# Designing a nanobody against a CGGC domain-containing protein

The target is a CGGC domain-containing protein from an unclassified member of the Chloroflexota.

Target sequence: MVKIGIIRCYENSERCAGWNCFPAMANRTGKFEGYDKIEIVGFDTCGGCGHGKADKIVKNAKKLKQHGAEVIHLGNCIVGDCPSRDIYIKELKKRVKLPIIERTHGGPTPEQMAAYRAAEEAKKAKAAAARKARRERAKAGK

Starting nanobody: QVQLVESGGGLVQPGRSLRLSCAASGYDDFGIYAAWYRQAPGKQRELVASIAIGDRIKYADSVKGRFTISRDNGKNTVYLQMNSLKPEDTAVYYCNVGRKKYWGQGTQVTVSS

Every structure and every binding result below was computed by a model; nothing was measured in a lab.

## 1. Alanine at 33 and asparagine at 56

The first design put alanine in place of Tyr33 and asparagine in place of Arg56 (residues are counted straight along the chain, not by an antibody scheme). For this pair, predicted binding to the target was lower, so the starting nanobody remained the best design so far.

Tyr33 sits in CDR1 and Arg56 in CDR2. The model had no trustworthy pose for either version, so their contacts can't be compared. Both mutations shorten a side chain, and alanine also removes an aromatic ring. That loss of reach may have mattered, but the pair can't say which position was responsible.

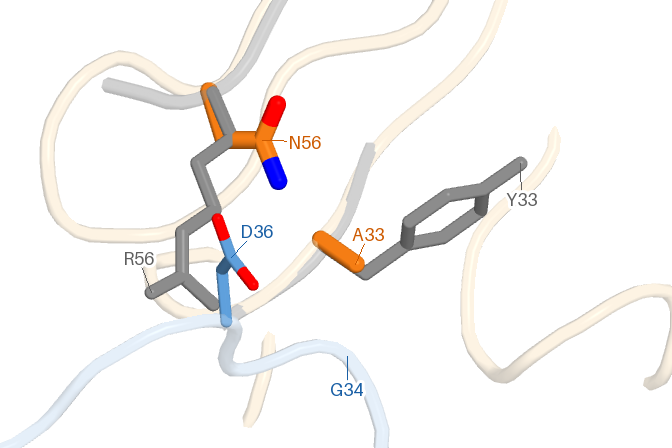
Alanine in place of Tyr33 and asparagine in place of Arg56, near target residues Gly34 and Asp36, with the old binder laid onto the new pose; old side chains are gray, new ones orange and target residues blue. These views use one predicted model apiece and draw its polar contacts as dashes; some don't hold up in repeat predictions, and the text doesn't count them.

## 2. Glutamate at 31

Next came glutamate in place of Gly31, in CDR1. Swapping it in was predicted to leave the nanobody a stronger binder of the target, and it was carried forward.

Glycine has no side chain to offer. In the new design, Glu31 lightly touched the target's Pro99 and Ile101. Those are nonpolar neighbors for a charged residue, so the contacts don't really explain the gain. One modest reading is that a side chain of some length is useful here where there was none before.

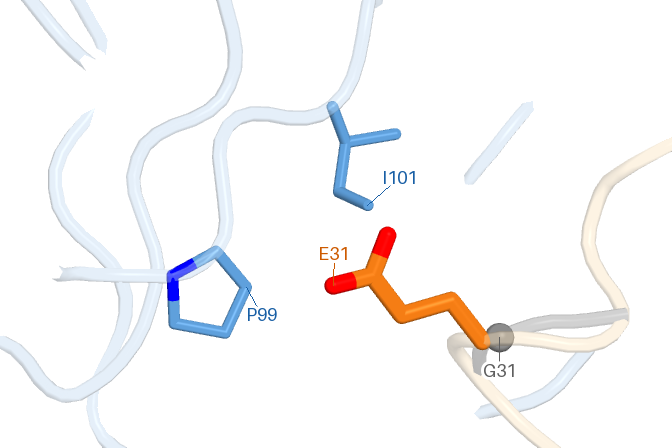
Glutamate in place of Gly31, near target residues Pro99 and Ile101.

## 3. Leucine at 54 and tyrosine at 99

This design combined leucine in place of Gly54, in CDR2, with tyrosine in place of Arg99, in CDR3. What the two did, basically, was boost predicted binding, and both were kept.

Gly54 had made no lasting contact with the target. Leu54 lay against the target's Glu70 and Pro99, which suggests that a greasy side chain found a partly nonpolar surface to cover. At 99, arginine had sat on the target's Gly34 and bonded to its backbone. Tyr99 kept a backbone-to-backbone hydrogen bond with Gly34 and spread onto the target's Tyr35 and Asp36.

There were costs too: the binder's Ile32 let go of Ile101, Tyr33 lost much of its hold on Gly34, and Lys101 lost its salt bridge with Glu33. The gain belongs to the pair, not to either mutation alone.

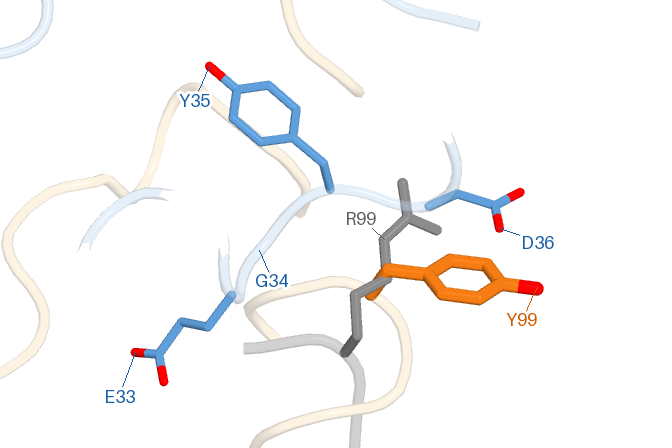
Tyrosine in place of Arg99, near target residues Glu33, Gly34, Tyr35 and Asp36.

## 4. Phenylalanine at 33

Here phenylalanine replaced Tyr33, a change that removes one hydroxyl and keeps the ring. If you made this mutation, predicted binding to the target stayed put, so the best design so far was left unchanged.

Both side chains made only slight contact with the target's Gly34. Nearby, the binder's Asp28 lost a salt bridge with the target's Lys31, with no visible penalty. The tyrosine hydroxyl made no recorded bond to the target, which probably explains why it could go.

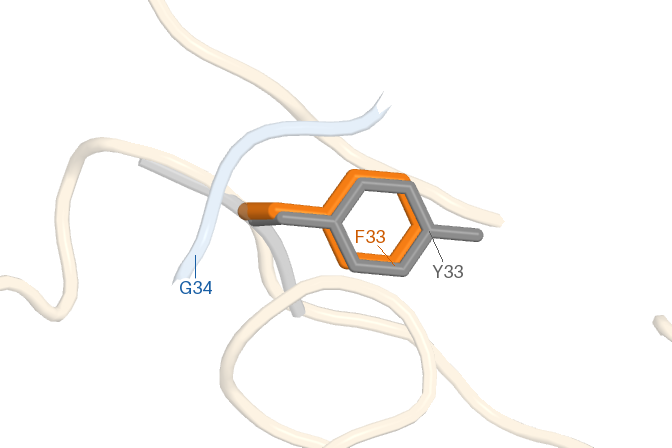
Phenylalanine in place of Tyr33, near target residue Gly34.

## 5. Glycine at 54 and glutamate at 101

This design returned glycine to position 54 in place of Leu54 and put glutamate in place of Lys101, in CDR3. For the pair, predicted binding was far lower, and the best design so far stood.

Leu54 had been covering the target's Glu70 and Pro99, while Lys101 lay against the target's Glu33. The variant gave no reliable pose, so its new contacts are unknown. A likely problem is charge: glutamate at 101 would bring a negative group toward the target's own glutamate. The missing leucine may have hurt as well, and this design can't separate the two.

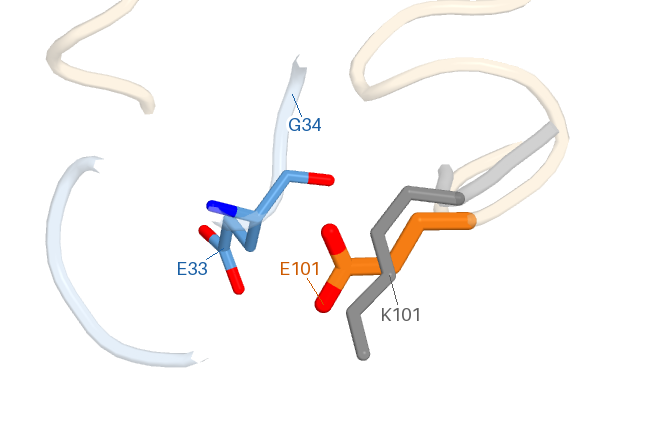
Glutamate in place of Lys101, near target residues Glu33 and Gly34, with the variant laid onto the earlier design's pose.

## 6. Threonine at 33 and tyrosine at 101

Threonine in place of Tyr33 was paired with tyrosine in place of Lys101. Swapping in both was predicted to leave the nanobody a much weaker binder of the target, and neither was kept.

Tyr33 had only grazed the target's Gly34, while Lys101 rested on Glu33. Again the model offered no dependable pose for the variant. Tyrosine is large but lacks lysine's positive charge, so the loss fits the idea that charge matters opposite Glu33. Threonine also took away the ring at 33, and the blame could be shared.

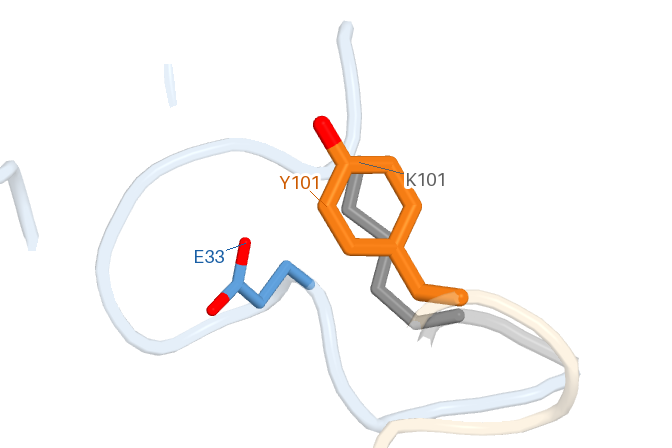
Tyrosine in place of Lys101, near target residue Glu33, with the variant laid onto the earlier design's pose.

## 7. Glycine at 54 and aspartate at 101

Glycine in place of Leu54 appeared again, this time with aspartate in place of Lys101. What this pair did, basically, was reduce predicted binding by a wide margin, so the best design so far held its place.

The same contacts were at stake: Leu54 on the target's Glu70 and Pro99, and Lys101 on Glu33. No believable pose came back. Aspartate is shorter than glutamate but carries the same negative charge, so repulsion from Glu33 remains a reasonable inference. With glycine at 54 in both designs, the share due to each position is still open.

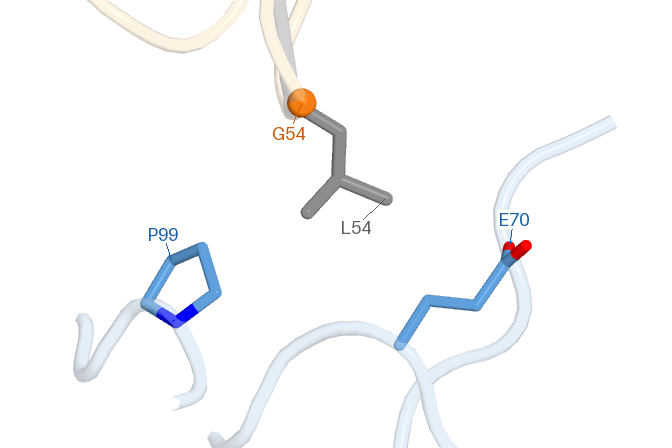
Glycine in place of Leu54, near target residues Glu70 and Pro99, with the variant laid onto the earlier design's pose.

## 8. Valine at 53 and phenylalanine at 102

This design put valine in place of Ile53, in CDR2, and phenylalanine in place of Tyr102, in CDR3. If you made both mutations, predicted binding to the target went down, and they were dropped.

Ile53 had rested on the target's Val2, Val71 and Pro99. Valine, one carbon smaller, kept the two valines but lost the proline. Tyr102 had both touched Glu33 and hydrogen-bonded to it; phenylalanine kept the touch and lost the bond. Either loss could account for the drop. Leu54 also came away from Pro99, while Ile32 picked up contact with Ile101.

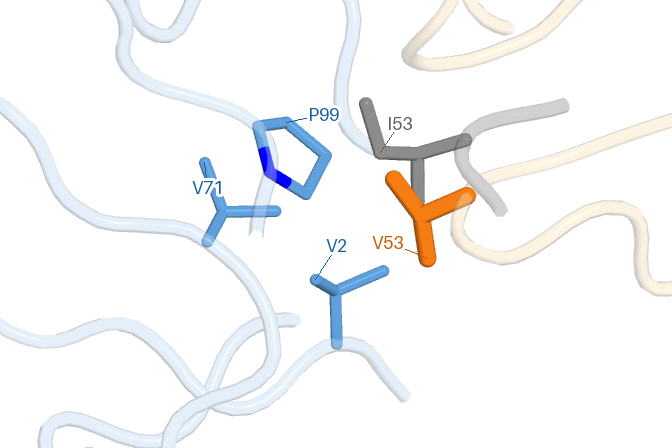
Valine in place of Ile53, near target residues Val2, Val71 and Pro99.

## 9. Tyrosine at 32 and glutamine at 102

Tyrosine in place of Ile32, in CDR1, came together with glutamine in place of Tyr102. For these two, predicted binding to the target was far lower, and the best design so far was unchanged.

Ile32 had been nestled against the target's Gly34 and Tyr35, and Tyr102 had been bonded to Glu33. The model couldn't place the variant with any confidence. Tyrosine is much bulkier than isoleucine and may not have fitted the same space, but the change at 102 leaves that unproven.

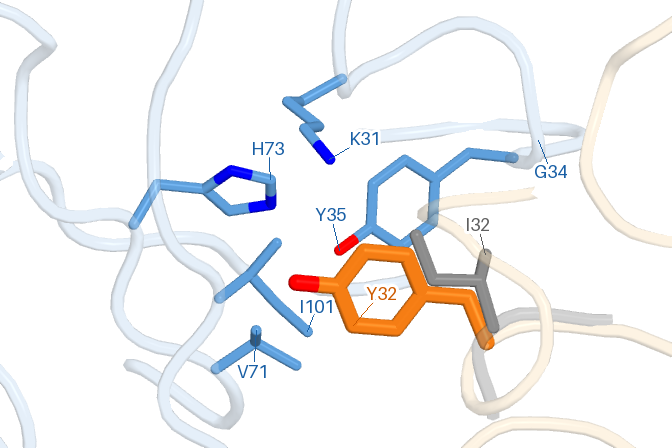
Tyrosine in place of Ile32, near target residues Lys31, Gly34, Tyr35, Val71, His73 and Ile101, with the variant laid onto the earlier design's pose.

## 10. Asparagine at 29 and phenylalanine at 33

Asparagine in place of Asp29, in CDR1, was joined by phenylalanine in place of Tyr33. Swapping in the pair was predicted to leave the nanobody a stronger binder of the target, and both mutations were carried forward.

Asp29 had formed a salt bridge with the target's Lys31. Asn29 gave up that charge pairing but hydrogen-bonded to Lys31 and to the backbone of Gly30 and Glu33. Losing a negative charge close to Glu33 may have helped. Phe33 now sat firmly on Gly34, and the binder's Tyr27 gained a hydrogen bond to Glu33.

Phenylalanine at 33 had made no difference alone in this same background, so asparagine was probably needed for the gain, either by itself or in partnership.

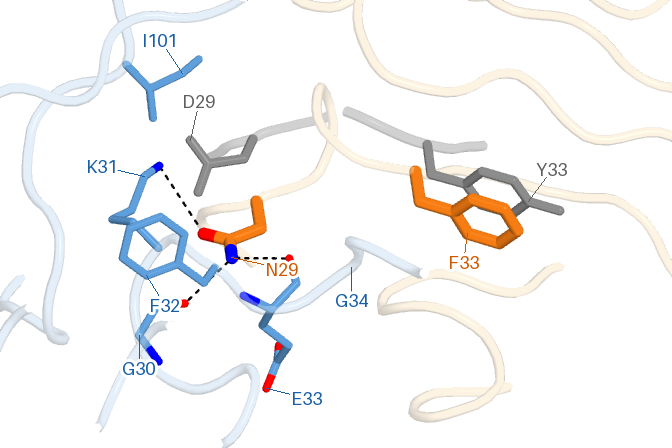
Asparagine in place of Asp29 and phenylalanine in place of Tyr33, near target residues Gly30, Lys31, Phe32, Glu33, Gly34 and Ile101.

## 11. Serine at 29 and valine at 32

Serine in place of Asn29 was tried with valine in place of Ile32. What they did, basically, was reduce predicted binding, so the best design so far kept its asparagine and isoleucine.

Ser29 lost all of asparagine's hydrogen bonds and only brushed the target's Gly30 and Lys31. Val32 still covered Gly34 and Tyr35, as isoleucine had. The visible damage was therefore at 29, where serine is probably too short to reach the same partners, though valine's smaller bulk can't be cleared.

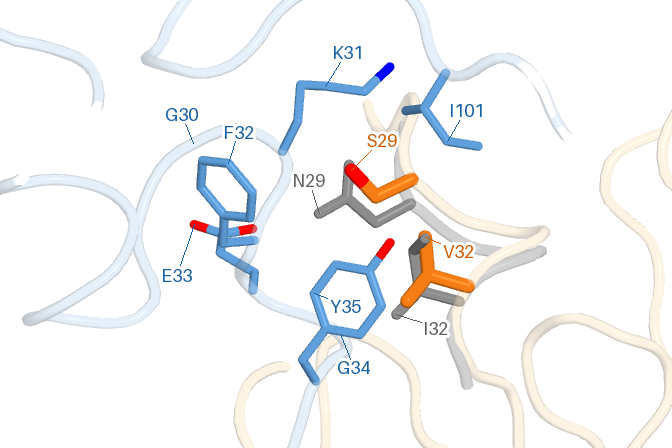
Serine in place of Asn29 and valine in place of Ile32, near target residues Gly30, Lys31, Phe32, Glu33, Gly34, Tyr35 and Ile101.

## 12. Histidine at 54

Histidine took the place of Leu54 as a single mutation. If you made it, predicted binding to the target went down, and leucine stayed.

His54 gained a hydrogen bond to the backbone of the target's Glu70 and remained against Glu70 and Pro99, but it lost Val71. Because nothing else was altered, this is a clean comparison: a new polar contact didn't make up for swapping out leucine. The likeliest reason is that this spot rewards a nonpolar side chain. Some of Asn29's and Tyr27's hydrogen bonds disappeared as well.

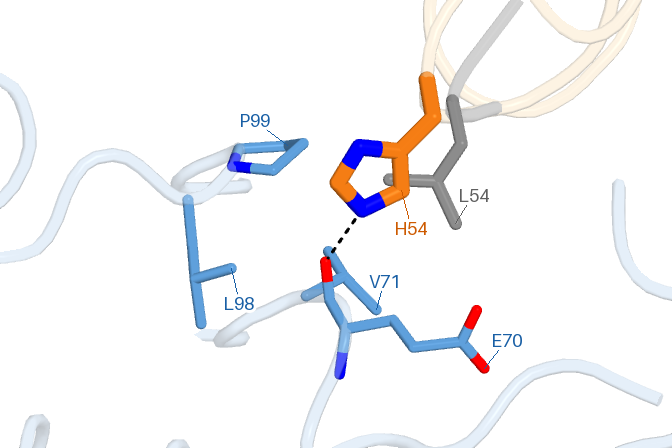
Histidine in place of Leu54, near target residues Glu70, Val71, Leu98 and Pro99.

## 13. Leucine at 33 and leucine at 53

Two leucines went in together, one in place of Phe33 and one in place of Ile53. For this pair, predicted binding to the target was far lower, and the best design so far carried on without them.

Phe33 had sat squarely on the target's Gly34, and Leu33 made only fleeting contact there. Leu53 exchanged Val2 for Val71 and Ile101 while holding on to Tyr35, so it didn't lack nonpolar neighbors. The clearer loss was at 33, where the flat aromatic ring seems to suit Gly34 better, but the shift at 53 may have contributed.

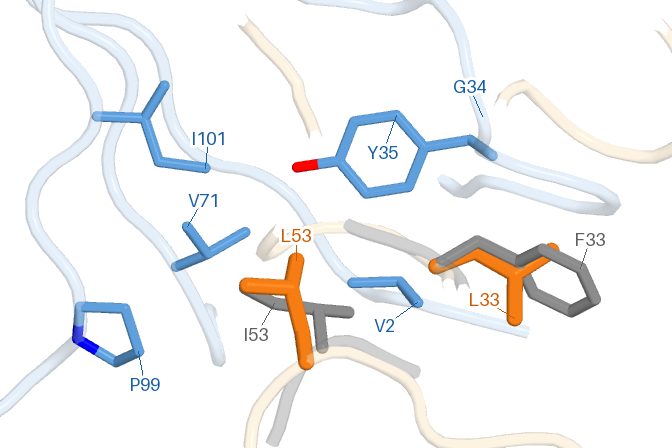
Leucine in place of Ile53 and leucine in place of Phe33, near target residues Val2, Gly34, Tyr35, Val71, Pro99 and Ile101.

## 14. Isoleucine at 31 and valine at 32

Isoleucine in place of Glu31 was combined with valine in place of Ile32. Swapping in both was predicted to leave the nanobody a weaker binder of the target, so neither was adopted.

Glu31 had lain against the target's Ile101. Oddly, the nonpolar Ile31 made no lasting contact, and the binder's Phe30 moved onto Pro99 and Ile101 instead. Val32 kept its hold on Gly34 and Tyr35. Elsewhere, Phe33 came off Gly34, and hydrogen bonds from Tyr27 and Asn29 to Glu33 were lost. Those losses fit the weaker prediction, but they don't show which mutation set them off.

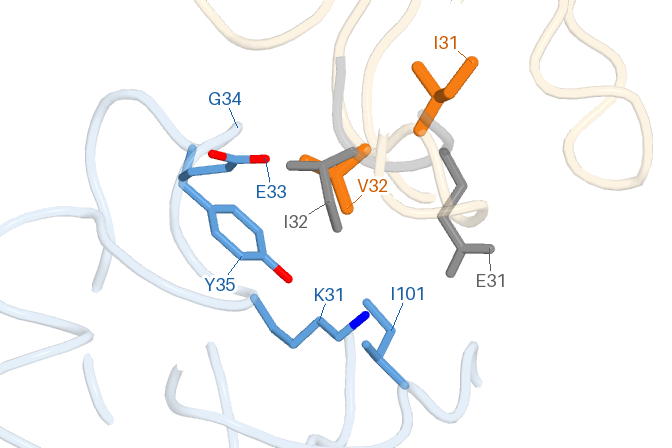
Isoleucine in place of Glu31 and valine in place of Ile32, near target residues Lys31, Glu33, Gly34, Tyr35 and Ile101.

## 15. Lysine at 27 and phenylalanine at 99

Lysine replaced Tyr27, in CDR1, and phenylalanine replaced Tyr99. What the pair did, basically, was reduce predicted binding sharply, and the best design so far remained in place.

Tyr27 had hydrogen-bonded to the target's Glu33. Lysine has the opposite charge to that glutamate, yet it made no lasting contact. Phe99 couldn't make the hydrogen bond that Tyr99 had made to Asp36, though it still lay against that residue. Phe33 also lost Gly34. The drop fits the loss of two polar contacts, with the two positions left unseparated.

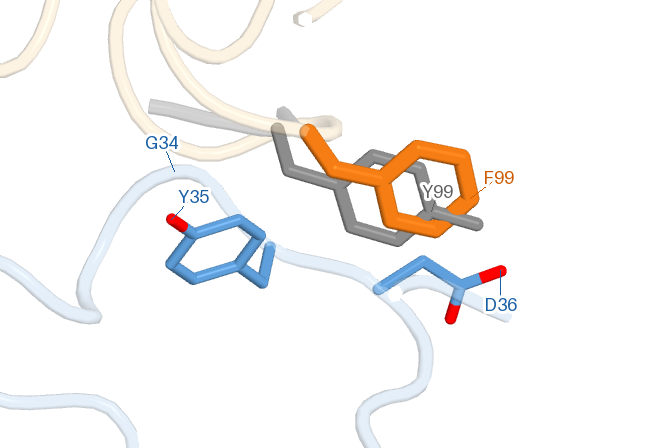
Phenylalanine in place of Tyr99, near target residues Gly34, Tyr35 and Asp36.

## 16. Glutamate at 29 and tyrosine at 56

This design had glutamate in place of Asn29 and tyrosine in place of Arg56. If you made both mutations, predicted binding to the target went down a long way, and they were set aside.

Asn29 had bonded to Lys31 and to the backbone of Gly30 and Glu33. Arg56 had formed a salt bridge with the target's Glu70 and a hydrogen bond to the backbone of Met1. The variant's pose was too uncertain to read. On charge alone, the result makes sense: one mutation put a negative group near Glu33, and the other removed the positive partner of Glu70.

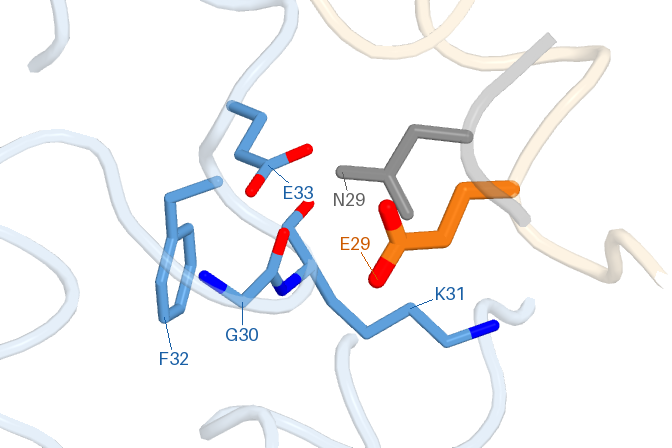
Glutamate in place of Asn29, near target residues Gly30, Lys31, Phe32 and Glu33.

## 17. Tyrosine at 54 and tyrosine at 98

Two tyrosines were introduced, one in place of Leu54 and one in place of Gly98, in CDR3. For these, predicted binding to the target was far lower, and the best design so far was kept.

Leu54 had covered Glu70, Val71 and Pro99, while Gly98 had skimmed the target's Glu33 and Gly34. No confident placement emerged for the variant. Crowding is the natural suspicion, since both side chains are bigger than those they replaced, but the damage can't be assigned to one of them.

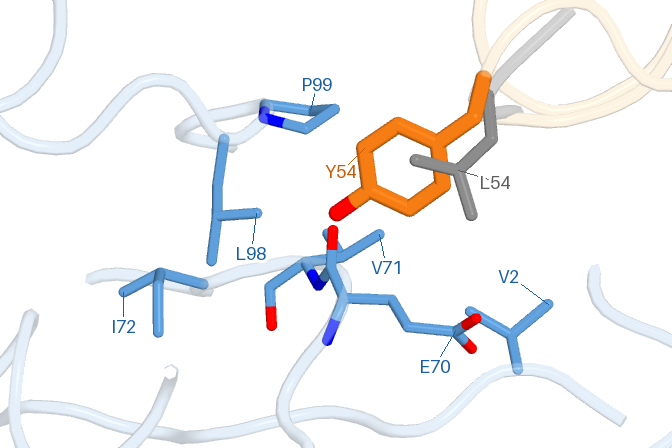
Tyrosine in place of Leu54, near target residues Val2, Glu70, Val71, Ile72, Leu98 and Pro99, with the variant laid onto the earlier design's pose.

## 18. Threonine at 34 and lysine at 99

Threonine in place of Ala34, at the end of CDR1, was paired with lysine in place of Tyr99. Swapping in both was predicted to leave the nanobody a stronger binder of the target, and both were accepted.

Neither Ala34 nor Thr34 had a lasting contact with the target. Lys99 stayed on Gly34 but lost Tyr99's touch and hydrogen bond to Asp36, while Tyr27 settled more closely on Glu33. On paper that is no obvious improvement, so the contacts leave the gain unexplained, and the credit stays with the pair.

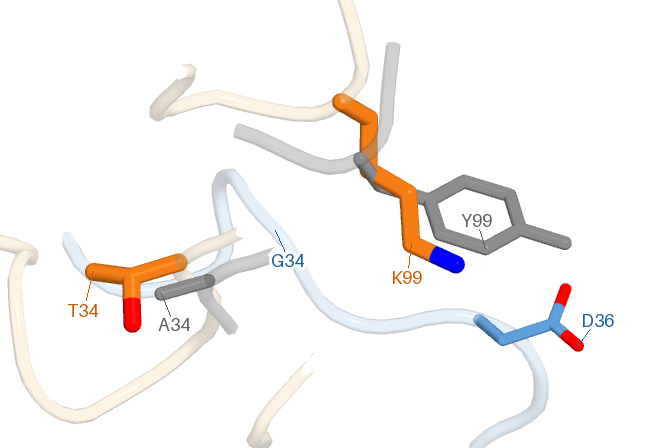
Lysine in place of Tyr99 and threonine in place of Ala34, near target residues Gly34 and Asp36.

## The overall best design

That last design was the overall best. Its predicted binding was far stronger than the starting nanobody's, and the model had moderate confidence in its interface.

Final nanobody: QVQLVESGGGLVQPGRSLRLSCAASGYDNFEIFTAWYRQAPGKQRELVASIAILDRIKYADSVKGRFTISRDNGKNTVYLQMNSLKPEDTAVYYCNVGKKKYWGQGTQVTVSS

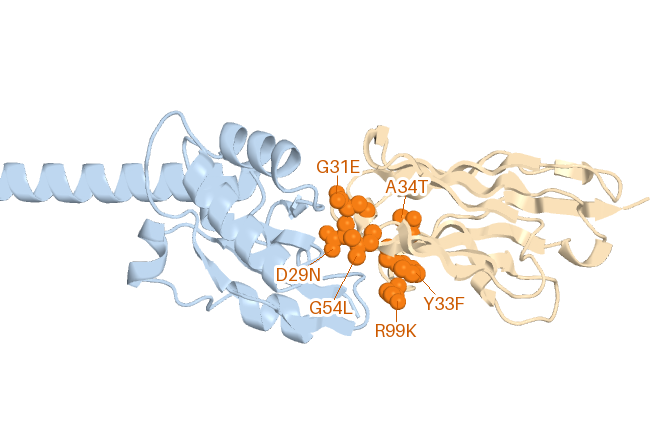
The whole final complex, with the target in pale blue, the binder in pale orange and the side chains that differ from the start as orange spheres.

## What this target wants from a binder

The predictions favor a nanobody that grips the target's loop from Gly30 to Asp36 while covering a second patch around Val2, Glu70, Val71, Pro99 and Ile101.

On the loop, position 29 favors asparagine, which is long enough to hydrogen-bond and carries no negative charge; serine and glutamate both appeared in weaker designs. Position 33 favors an aromatic ring, with or without a hydroxyl. Position 32 seems to suit isoleucine, and position 27 tyrosine, though their replacements were only tested in pairs. Position 101 favors lysine facing Glu33: acids and tyrosine there all came with large predicted losses, always beside a second mutation. Position 99 is harder to read, since tyrosine and then lysine each arrived with a gain, and each had company.

On the second patch, leucine at 54 has the firmest support, because histidine did worse there on its own. Isoleucine at 53 and arginine at 56, which pairs with Glu70, also look worth keeping, with the doubt that comes from paired tests. Glutamate at 31 beat glycine by itself, for reasons the contacts don't make clear.

What the predictions advise against is negative charge near Glu33, small or polar replacements for leucine at 54, and loss of the ring at 33.